Substitutions in a Minibinder Against a Mor-Family Transcriptional Regulator, One Mutant at a Time

The target was a transcriptional regulator of the Middle operon regulator (Mor) family from Pseudomonadota, possibly one domain of the full protein.

Target sequence: MTVNAEMPELLNEIADKTARILRERVGTDKDLAAHVGAELARNLAETWGGQTVYIPQGIGMYIHERDEQIFAEFNGTNHAELARKYKISMQWVYSIVKKMRAAKFEQMQPSLFED

Starting binder, 66 residues: MASVEEVVDELMEFFEDIIDRIIERGPPGPGNEERVIEFLDRMYDNFYDTVREVVELLAEERRRRR

Every structure and every change in binding described here was computed; none was confirmed by measurement.

The binder was modelled as two helices joined by a short loop, roughly residues 26 to 32. Helix 1 laid Phe14, Phe15, Ile18 and Ile22 against target residues such as Ile14, Leu10 and Trp48, with charged residues around them: Asp9 and Glu16 paired with target Lys98 and Lys99, and Arg21 and Arg25 with target Glu13 and Glu6. In the loop, Pro27 sat by target Val3, Val53 and Tyr54. Helix 2 placed Phe39, Leu40 and Tyr44 near target Trp48 and Trp92, and Leu58 among target Leu22, Thr28 and Leu32. Each mutant below was compared with the current lead, which at first was this starting design.

1. The first mutant carried E10Q in helix 1 and D41N in helix 2. Glu10 had packed on target Ile21 and formed a salt bridge with target Arg25; Asp41 had hydrogen-bonded to target Ser89 and packed on Ile88 and Trp92. Where E10Q and D41N were made, the binder's affinity was predicted to be preserved, and the starting design stayed the current lead. Gln10 kept Ile21 and replaced the salt bridge with a hydrogen bond to Arg25, while Asn41 kept all of Asp41's contacts. Both new side chains are neutral but still polar, which probably explains the small effect.

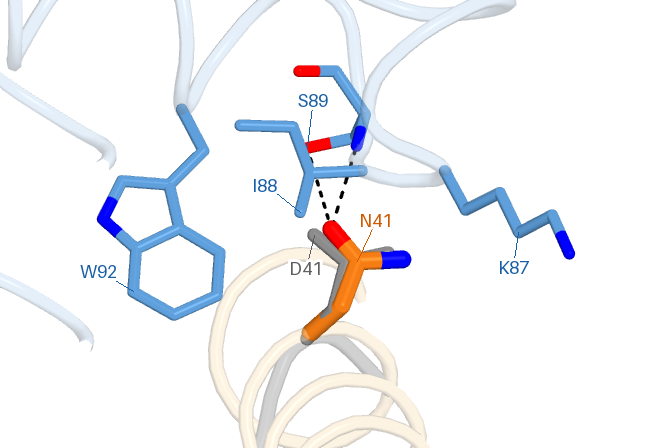
Close-up of D41N, with the old side chain in gray, the new one in orange, and target residues Lys87, Ile88, Ser89 and Trp92 in blue. Dashes in these pictures mark polar contacts in a single prediction; the text goes by what most predictions agree on, which may be fewer bonds.

2. The next mutant combined G29A in the loop with Y48R in helix 2. Gly29 had made only slight contact with target Tyr54, Ile55 and Pro56, and Tyr48 had packed on target Gln91. Once G29A and Y48R were introduced, the interaction between binder and target was predicted to weaken, so neither was kept. Ala29 now rested on Pro56 and Arg48 still lay against Gln91. Elsewhere, Asp9 lost its salt bridge with Lys98, although Glu13 gained one with the same lysine. These contacts do not clearly explain the drop.

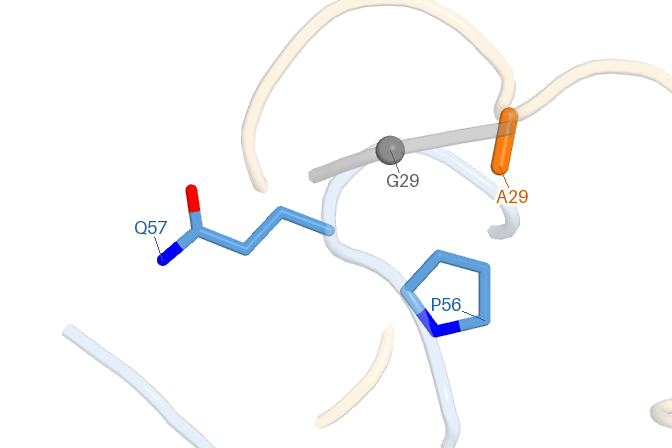
Close-up of G29A, with the old binder laid onto the new pose and target residues Pro56 and Gln57 drawn.

3. This mutant paired I22M in helix 1 with G31T in the loop. Ile22 had packed on target Leu10 and Trp48, and Gly31 had only grazed Tyr54 and Pro56. The I22M, G31T variant behaved in the predictions as a compromised binder, and the current lead was unchanged. Met22 kept both partners and added Met7 and Ile55, and Thr31 packed on Pro56. The neighboring Pro27, however, lost Val3 and exchanged its backbone hydrogen bond with Ile55 for one with Gln57. Disturbance of the loop may have cost more than the new contacts gave.

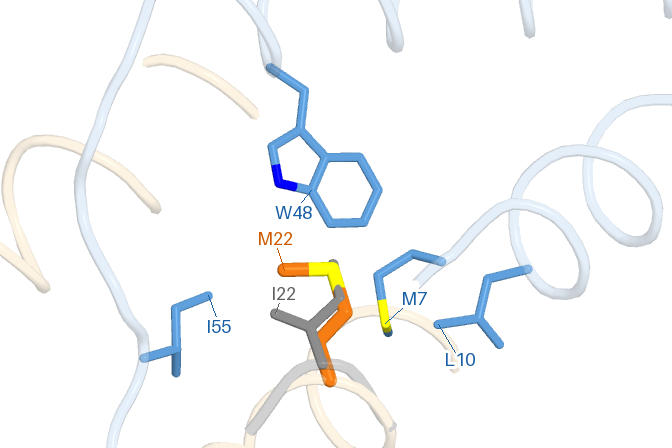
Close-up of I22M, with target residues Met7, Leu10, Trp48 and Ile55 drawn.

4. Three substitutions came together here: P27D and G29P in the loop, and L40H in helix 2. Pro27 had packed on target Val3, Val53 and Tyr54 and shared a backbone hydrogen bond with Ile55; Gly29 had touched its surroundings lightly; Leu40 had packed on target Trp92. This variant bound the target worse, probably, according to the predictions, and it was dropped. None of the three new residues held a steady contact, and the whole binder shifted its position. A likely contributor was the negative charge of Asp27, which replaced a nonpolar residue beside nonpolar partners, but the three effects cannot be separated.

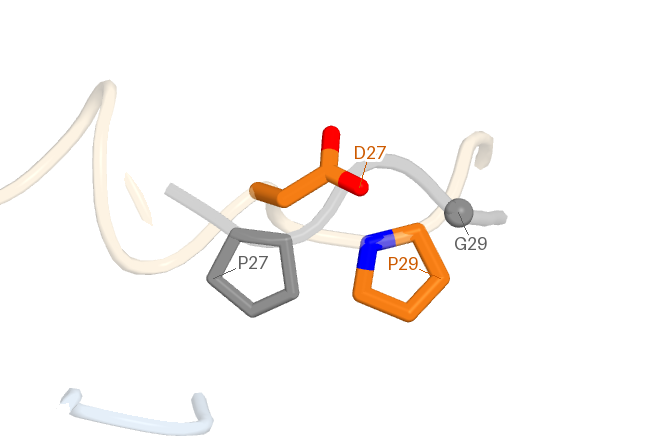
Close-up of P27D and G29P, with the old binder laid onto the new pose and no target residue close enough to be drawn.

5. The next mutant had M1W at the start of the chain, D9E in helix 1 and E34Y in helix 2. Met1 had packed on target Val26, Asp9 had formed a salt bridge with target Lys98, and Glu34 had scarcely met target Tyr62. In the model, these substitutions rendered the binder less sticky toward the target, and none was carried forward. Trp1 still packed on Val26 and Glu9 still paired with Lys98, while Tyr34 found no steady partner. Pro27 lost Tyr54 and Leu40 lost Trp92, yet Asp41 and Asp45 gained hydrogen bonds. The contacts leave the cause open.

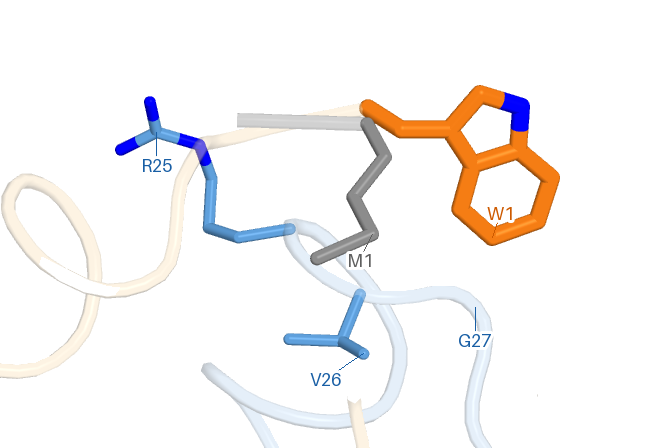
Close-up of M1W, with target residues Arg25, Val26 and Gly27 drawn.

6. G29D in the loop was tried with E34R in helix 2. As before, Gly29 had lain lightly against Tyr54, Ile55 and Pro56, and Glu34 had been marginal to the interface. G29D with E34R, predicted call: worse. The current lead remained the starting design. Asp29 made only weak contact with Pro56 and Gln57, and Arg34 made no steady contact. Ile18 lost Ile14 and Pro27 lost Val3, so some nonpolar packing disappeared, which may have outweighed new salt bridges from Glu13 and Asp20 to Lys98 and Lys99.

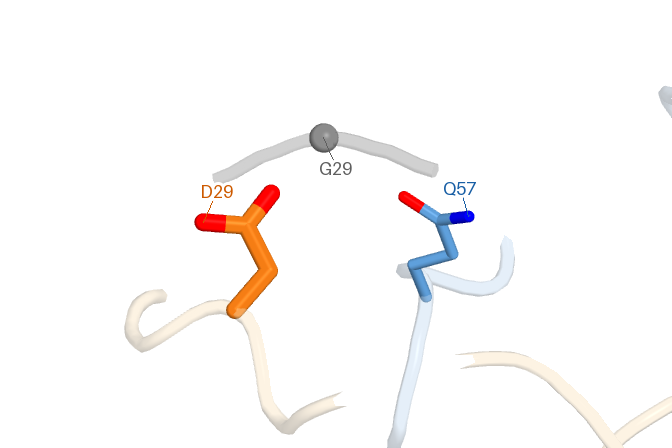
Close-up of G29D, with the old binder laid onto the new pose and target residue Gln57 drawn.

7. This mutant joined M1Q with P28R in the loop. Met1 had packed on target Val26, and Pro28 had only brushed Tyr54 and Ile55. Where M1Q and P28R were made, the binder's affinity was predicted to climb, and both substitutions passed into the new current lead. Gln1 gave up Val26 and kept a faint contact with Arg25, whereas Arg28 packed on Ile55. Glu13 also gained a salt bridge with Lys98. The longer side chain at position 28 probably helped by reaching more of the target, although the pair was never split.

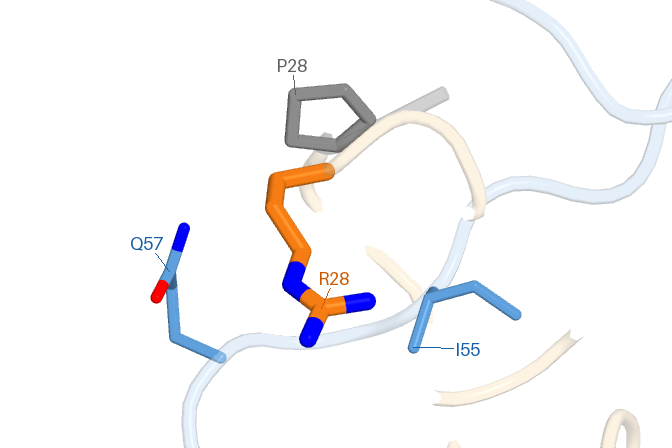
Close-up of P28R, with target residues Ile55 and Gln57 drawn.

8. Three substitutions were added to that lead: L11I in helix 1, G31W in the loop and M43V in helix 2. Leu11 had packed on target Thr18 and Ile21, Gly31 had hardly met Pro56, and Met43 had packed on Leu44 and Trp48. Once they were introduced, the interaction between binder and target was predicted to strengthen, and all three joined the current lead. Trp31 now packed on Gln51, Val53 and Tyr54. Ile11 kept only Ile21, and Val43 exchanged Leu44 for Thr47 while holding Trp48. Arg28 now hydrogen-bonded to the backbone of Ile55. The large aromatic surface of Trp31 is the likeliest source of the gain, since it added the most contact.

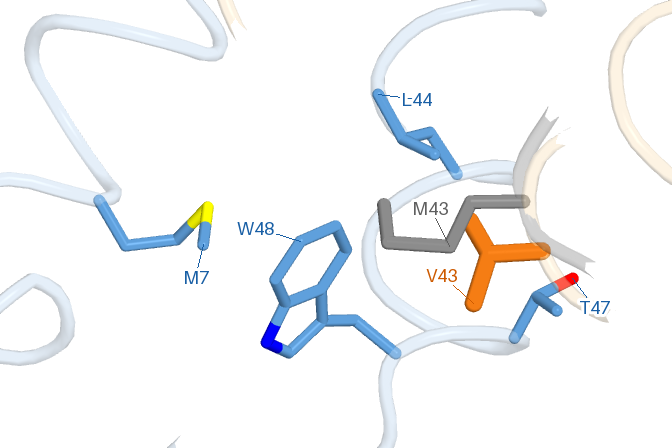
Close-up of M43V, with target residues Met7, Leu44, Thr47 and Trp48 drawn.

9. I22V and I23T in helix 1 were combined with V54G in helix 2. In the current lead, Ile22 packed on target Val3, Leu10, Trp48 and Val53; Ile23 lay loosely near Ile55, Ile59 and Ile63; Val54 lay loosely near Val36 and Leu40. This variant behaved in the predictions as a severely compromised binder, and the lead stood. Val22 lost Leu10 and Val53, Thr23 packed on Ile59 and Ile63, and Gly54 had no steady contact. Lost nonpolar contact at position 22 may have contributed, but I22M had kept its partners and also ranked worse, so size alone is not a full account.

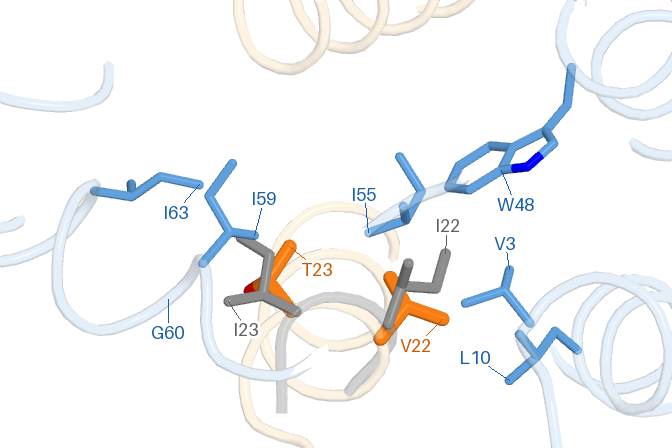
Close-up of I22V and I23T, with target residues Val3, Leu10, Trp48, Ile55, Ile59, Gly60 and Ile63 drawn.

10. The next mutant placed L40F and T50D in helix 2. Leu40 had packed on target Trp48 and Trp92; Thr50 had packed on target Leu40 and Asn43 and hydrogen-bonded to Asn43. The L40F, T50D variant bound the target about equally, probably, by prediction, so the current lead was kept. Phe40 held both tryptophans and added Val53, while Asp50 lost its hydrogen bond and most of its contact. The aromatic gain may have offset the loss at position 50.

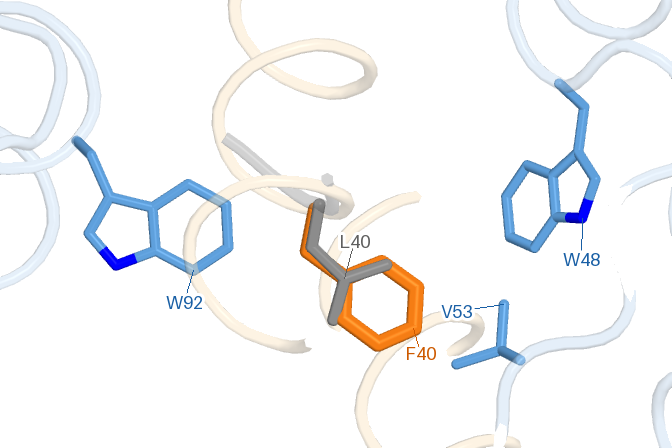
Close-up of L40F, with target residues Trp48, Val53 and Trp92 drawn.

11. F15L in helix 1 was joined to F39Y in helix 2. Phe15 had packed on target Ile14 and Leu44, and Phe39 on target Trp48, Gln51 and Val53. In the model, this pair rendered the binder less sticky toward the target, and neither was retained. Tyr39 kept its partners and gained a hydrogen bond to the backbone of Trp48, but Leu15 lost Ile14, and Arg21 lost its salt bridge with Glu13. The smaller, non-aromatic side chain at position 15 is a plausible part of the cause.

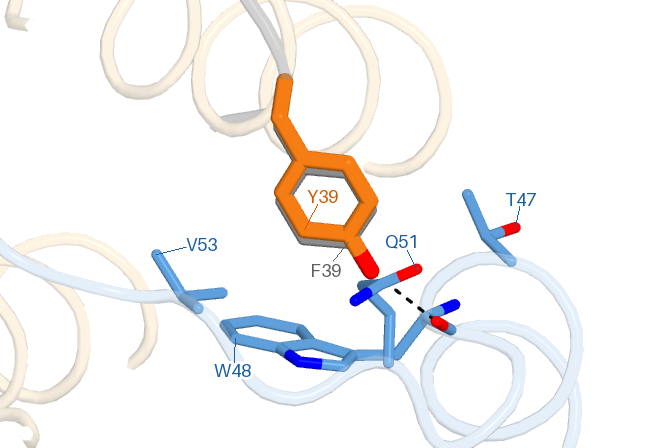
Close-up of F39Y, with target residues Thr47, Trp48, Gln51 and Val53 drawn.

12. This mutant combined A2G near the start of the chain, E16D in helix 1 and E34H in helix 2. Ala2 had packed on target Arg25 and shared a backbone hydrogen bond with it; Glu16 had hydrogen-bonded to Ser95 and formed a salt bridge with Lys99; Glu34 had no steady contact. A2G, E16D and E34H, predicted call: worse. The current lead held. Gly2 and Asp16 kept only traces of their former contacts, and His34 added none. Asp carries the same charge as Glu but is shorter, which probably left position 16 short of its partners.

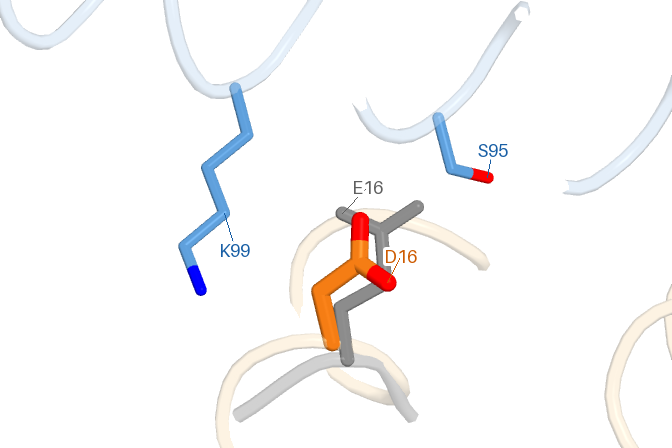
Close-up of E16D, with target residues Ser95 and Lys99 drawn.

13. F14L in helix 1 was tried with W31G, which returned the loop position to glycine. Phe14 had packed on target Glu13, Ile14 and Lys17, and Trp31 on Gln51, Val53 and Tyr54. Where F14L and W31G were made, the binder's affinity was predicted to slip, and the lead was unchanged. Leu14 exchanged Glu13 and Ile14 for Ile21, and Gly31 barely met Pro56. Loss of the tryptophan's broad surface is a reasonable explanation, but F14L may share the cost.

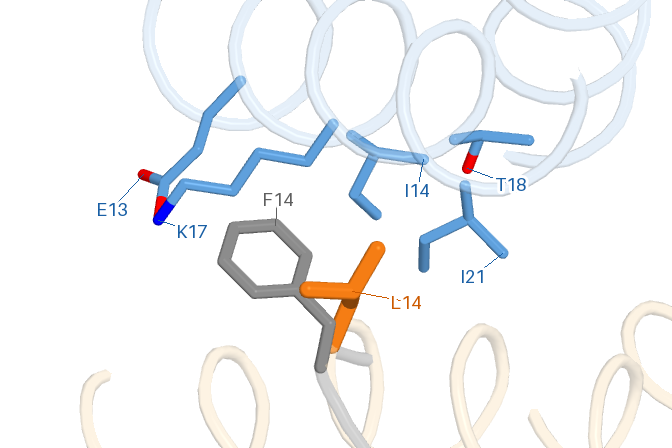
Close-up of F14L, with target residues Glu13, Ile14, Lys17, Thr18 and Ile21 drawn.

14. The next mutant carried R21M in helix 1, N32L at the end of the loop and L58R in helix 2. Arg21 had formed a salt bridge with target Glu13, Asn32 had grazed Pro56, and Leu58 had packed on target Leu22, Leu32 and Val36. Once these were introduced, the interaction between binder and target was predicted to weaken greatly, and all three were discarded. The model could not place this mutant reliably, so its new contacts cannot be read and no single substitution can be blamed.

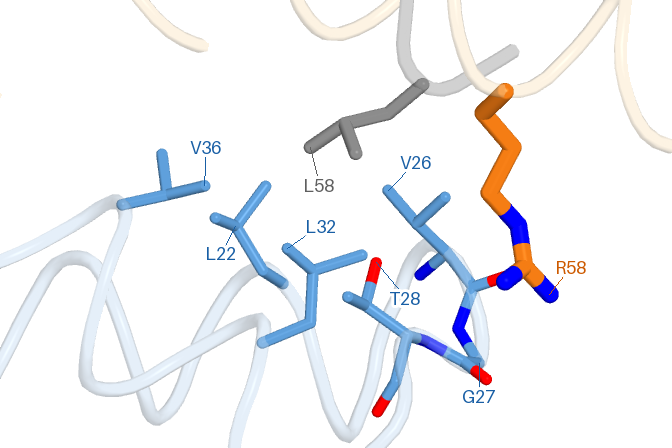
Close-up of L58R, with the variant laid onto the earlier design's pose and target residues Leu22, Val26, Gly27, Thr28, Leu32 and Val36 drawn.

15. L58R appeared again, now with P27L in the loop. Pro27 had packed on target Thr52 and Tyr54 and shared a backbone hydrogen bond with Ile55; Leu58 had the same three nonpolar partners as before. The P27L, L58R variant behaved in the predictions as a badly compromised binder, and the lead survived. Leu27 kept the backbone bond but moved its packing to Thr2, while Arg58 retained only Leu32. A positive charge placed among nonpolar target residues probably contributed heavily.

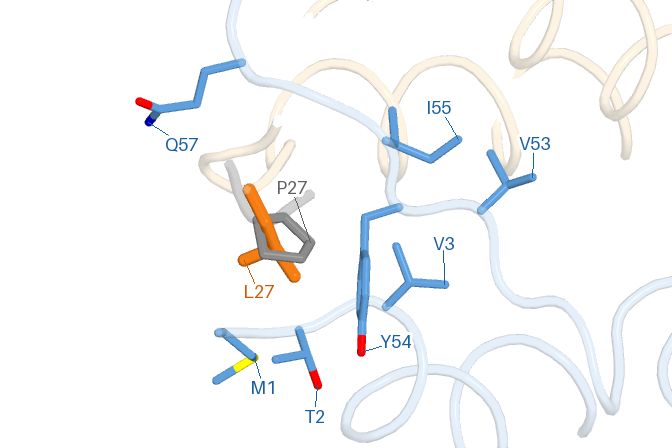
Close-up of P27L, with target residues Met1, Thr2, Val3, Val53, Tyr54, Ile55 and Gln57 drawn.

16. The last mutant combined F14L and R25K in helix 1 with F47S in helix 2. Phe14 had packed on target Glu13, Ile14 and Lys17, Arg25 had formed a salt bridge with target Glu6, and Phe47 had packed on target Leu40 and Leu44. This variant bound the target much worse, probably, by prediction, and nothing was carried forward. Leu14 again settled on Lys17 and Ile21, Lys25 had no steady contact, and Ser47 only skimmed Leu44. Exchanging a large aromatic residue for a small polar one at position 47 likely removed useful nonpolar contact, though the three losses came together.

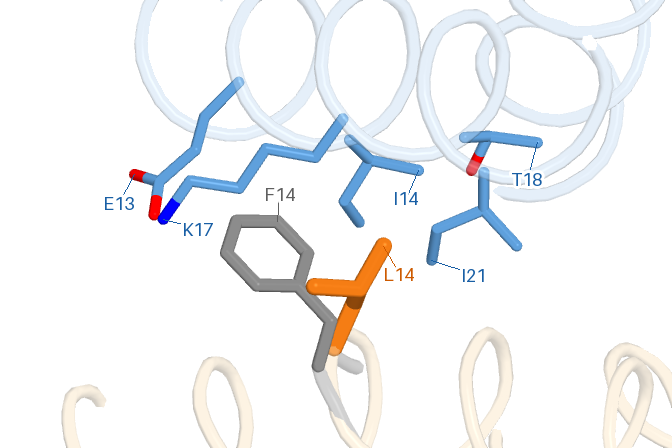
Close-up of F14L, with target residues Glu13, Ile14, Lys17, Thr18 and Ile21 drawn.

The overall best was therefore the lead from the eighth mutant, carrying M1Q, L11I, P28R, G31W and M43V. It was predicted to bind far better than the starting design.

Final sequence: QASVEEVVDEIMEFFEDIIDRIIERGPRGPWNEERVIEFLDRVYDNFYDTVREVVELLAEERRRRR

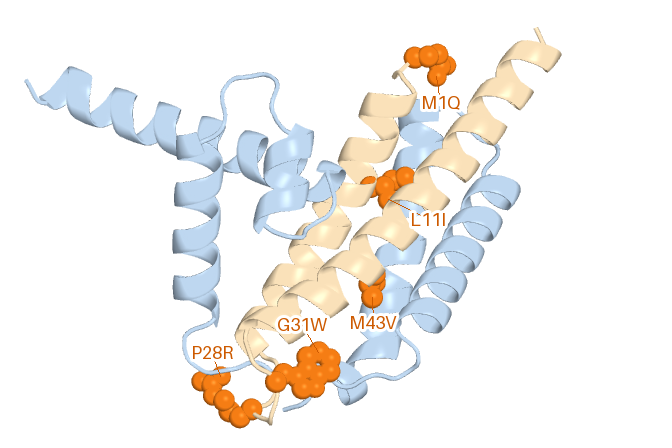
The whole final complex, with the target in pale blue, the binder in pale orange, and the side chains that differ from the start shown as orange spheres.

What does this target want from a binder? The predictions favor a nonpolar core spanning both helices. Phe14, Phe15 and Ile22 in helix 1, and Phe39, Leu40, Phe47 and Leu58 in helix 2, face its nonpolar patches. Position 40 accepted phenylalanine without apparent loss, alongside T50D, while histidine there belonged to a weaker mutant. Position 58 should stay nonpolar: both mutants with arginine there fell far, though each carried other changes.

The loop is best used for reach. Arginine at 28 and tryptophan at 31 both arrived in improved mutants, and the one that reverted Trp31 to glycine ranked worse. Pro27 and Gly29 are best left alone, since every mutant that altered either ranked worse, always with other changes present.

Around the core, the target's charged residues favor matching partners: Glu16 for Lys99, Glu13 for Lys98, and Arg21 and Arg25 for Glu13 and Glu6. Length seems to matter as well as charge at 16, and perhaps at 25. Positions 10 and 41 tolerated neutral, polar replacements together. Position 34 offered little: tyrosine, arginine and histidine found no steady contact there. The predictions advise against putting charge into the nonpolar patches, trimming the large side chains that fill them, or disturbing the loop around Pro27.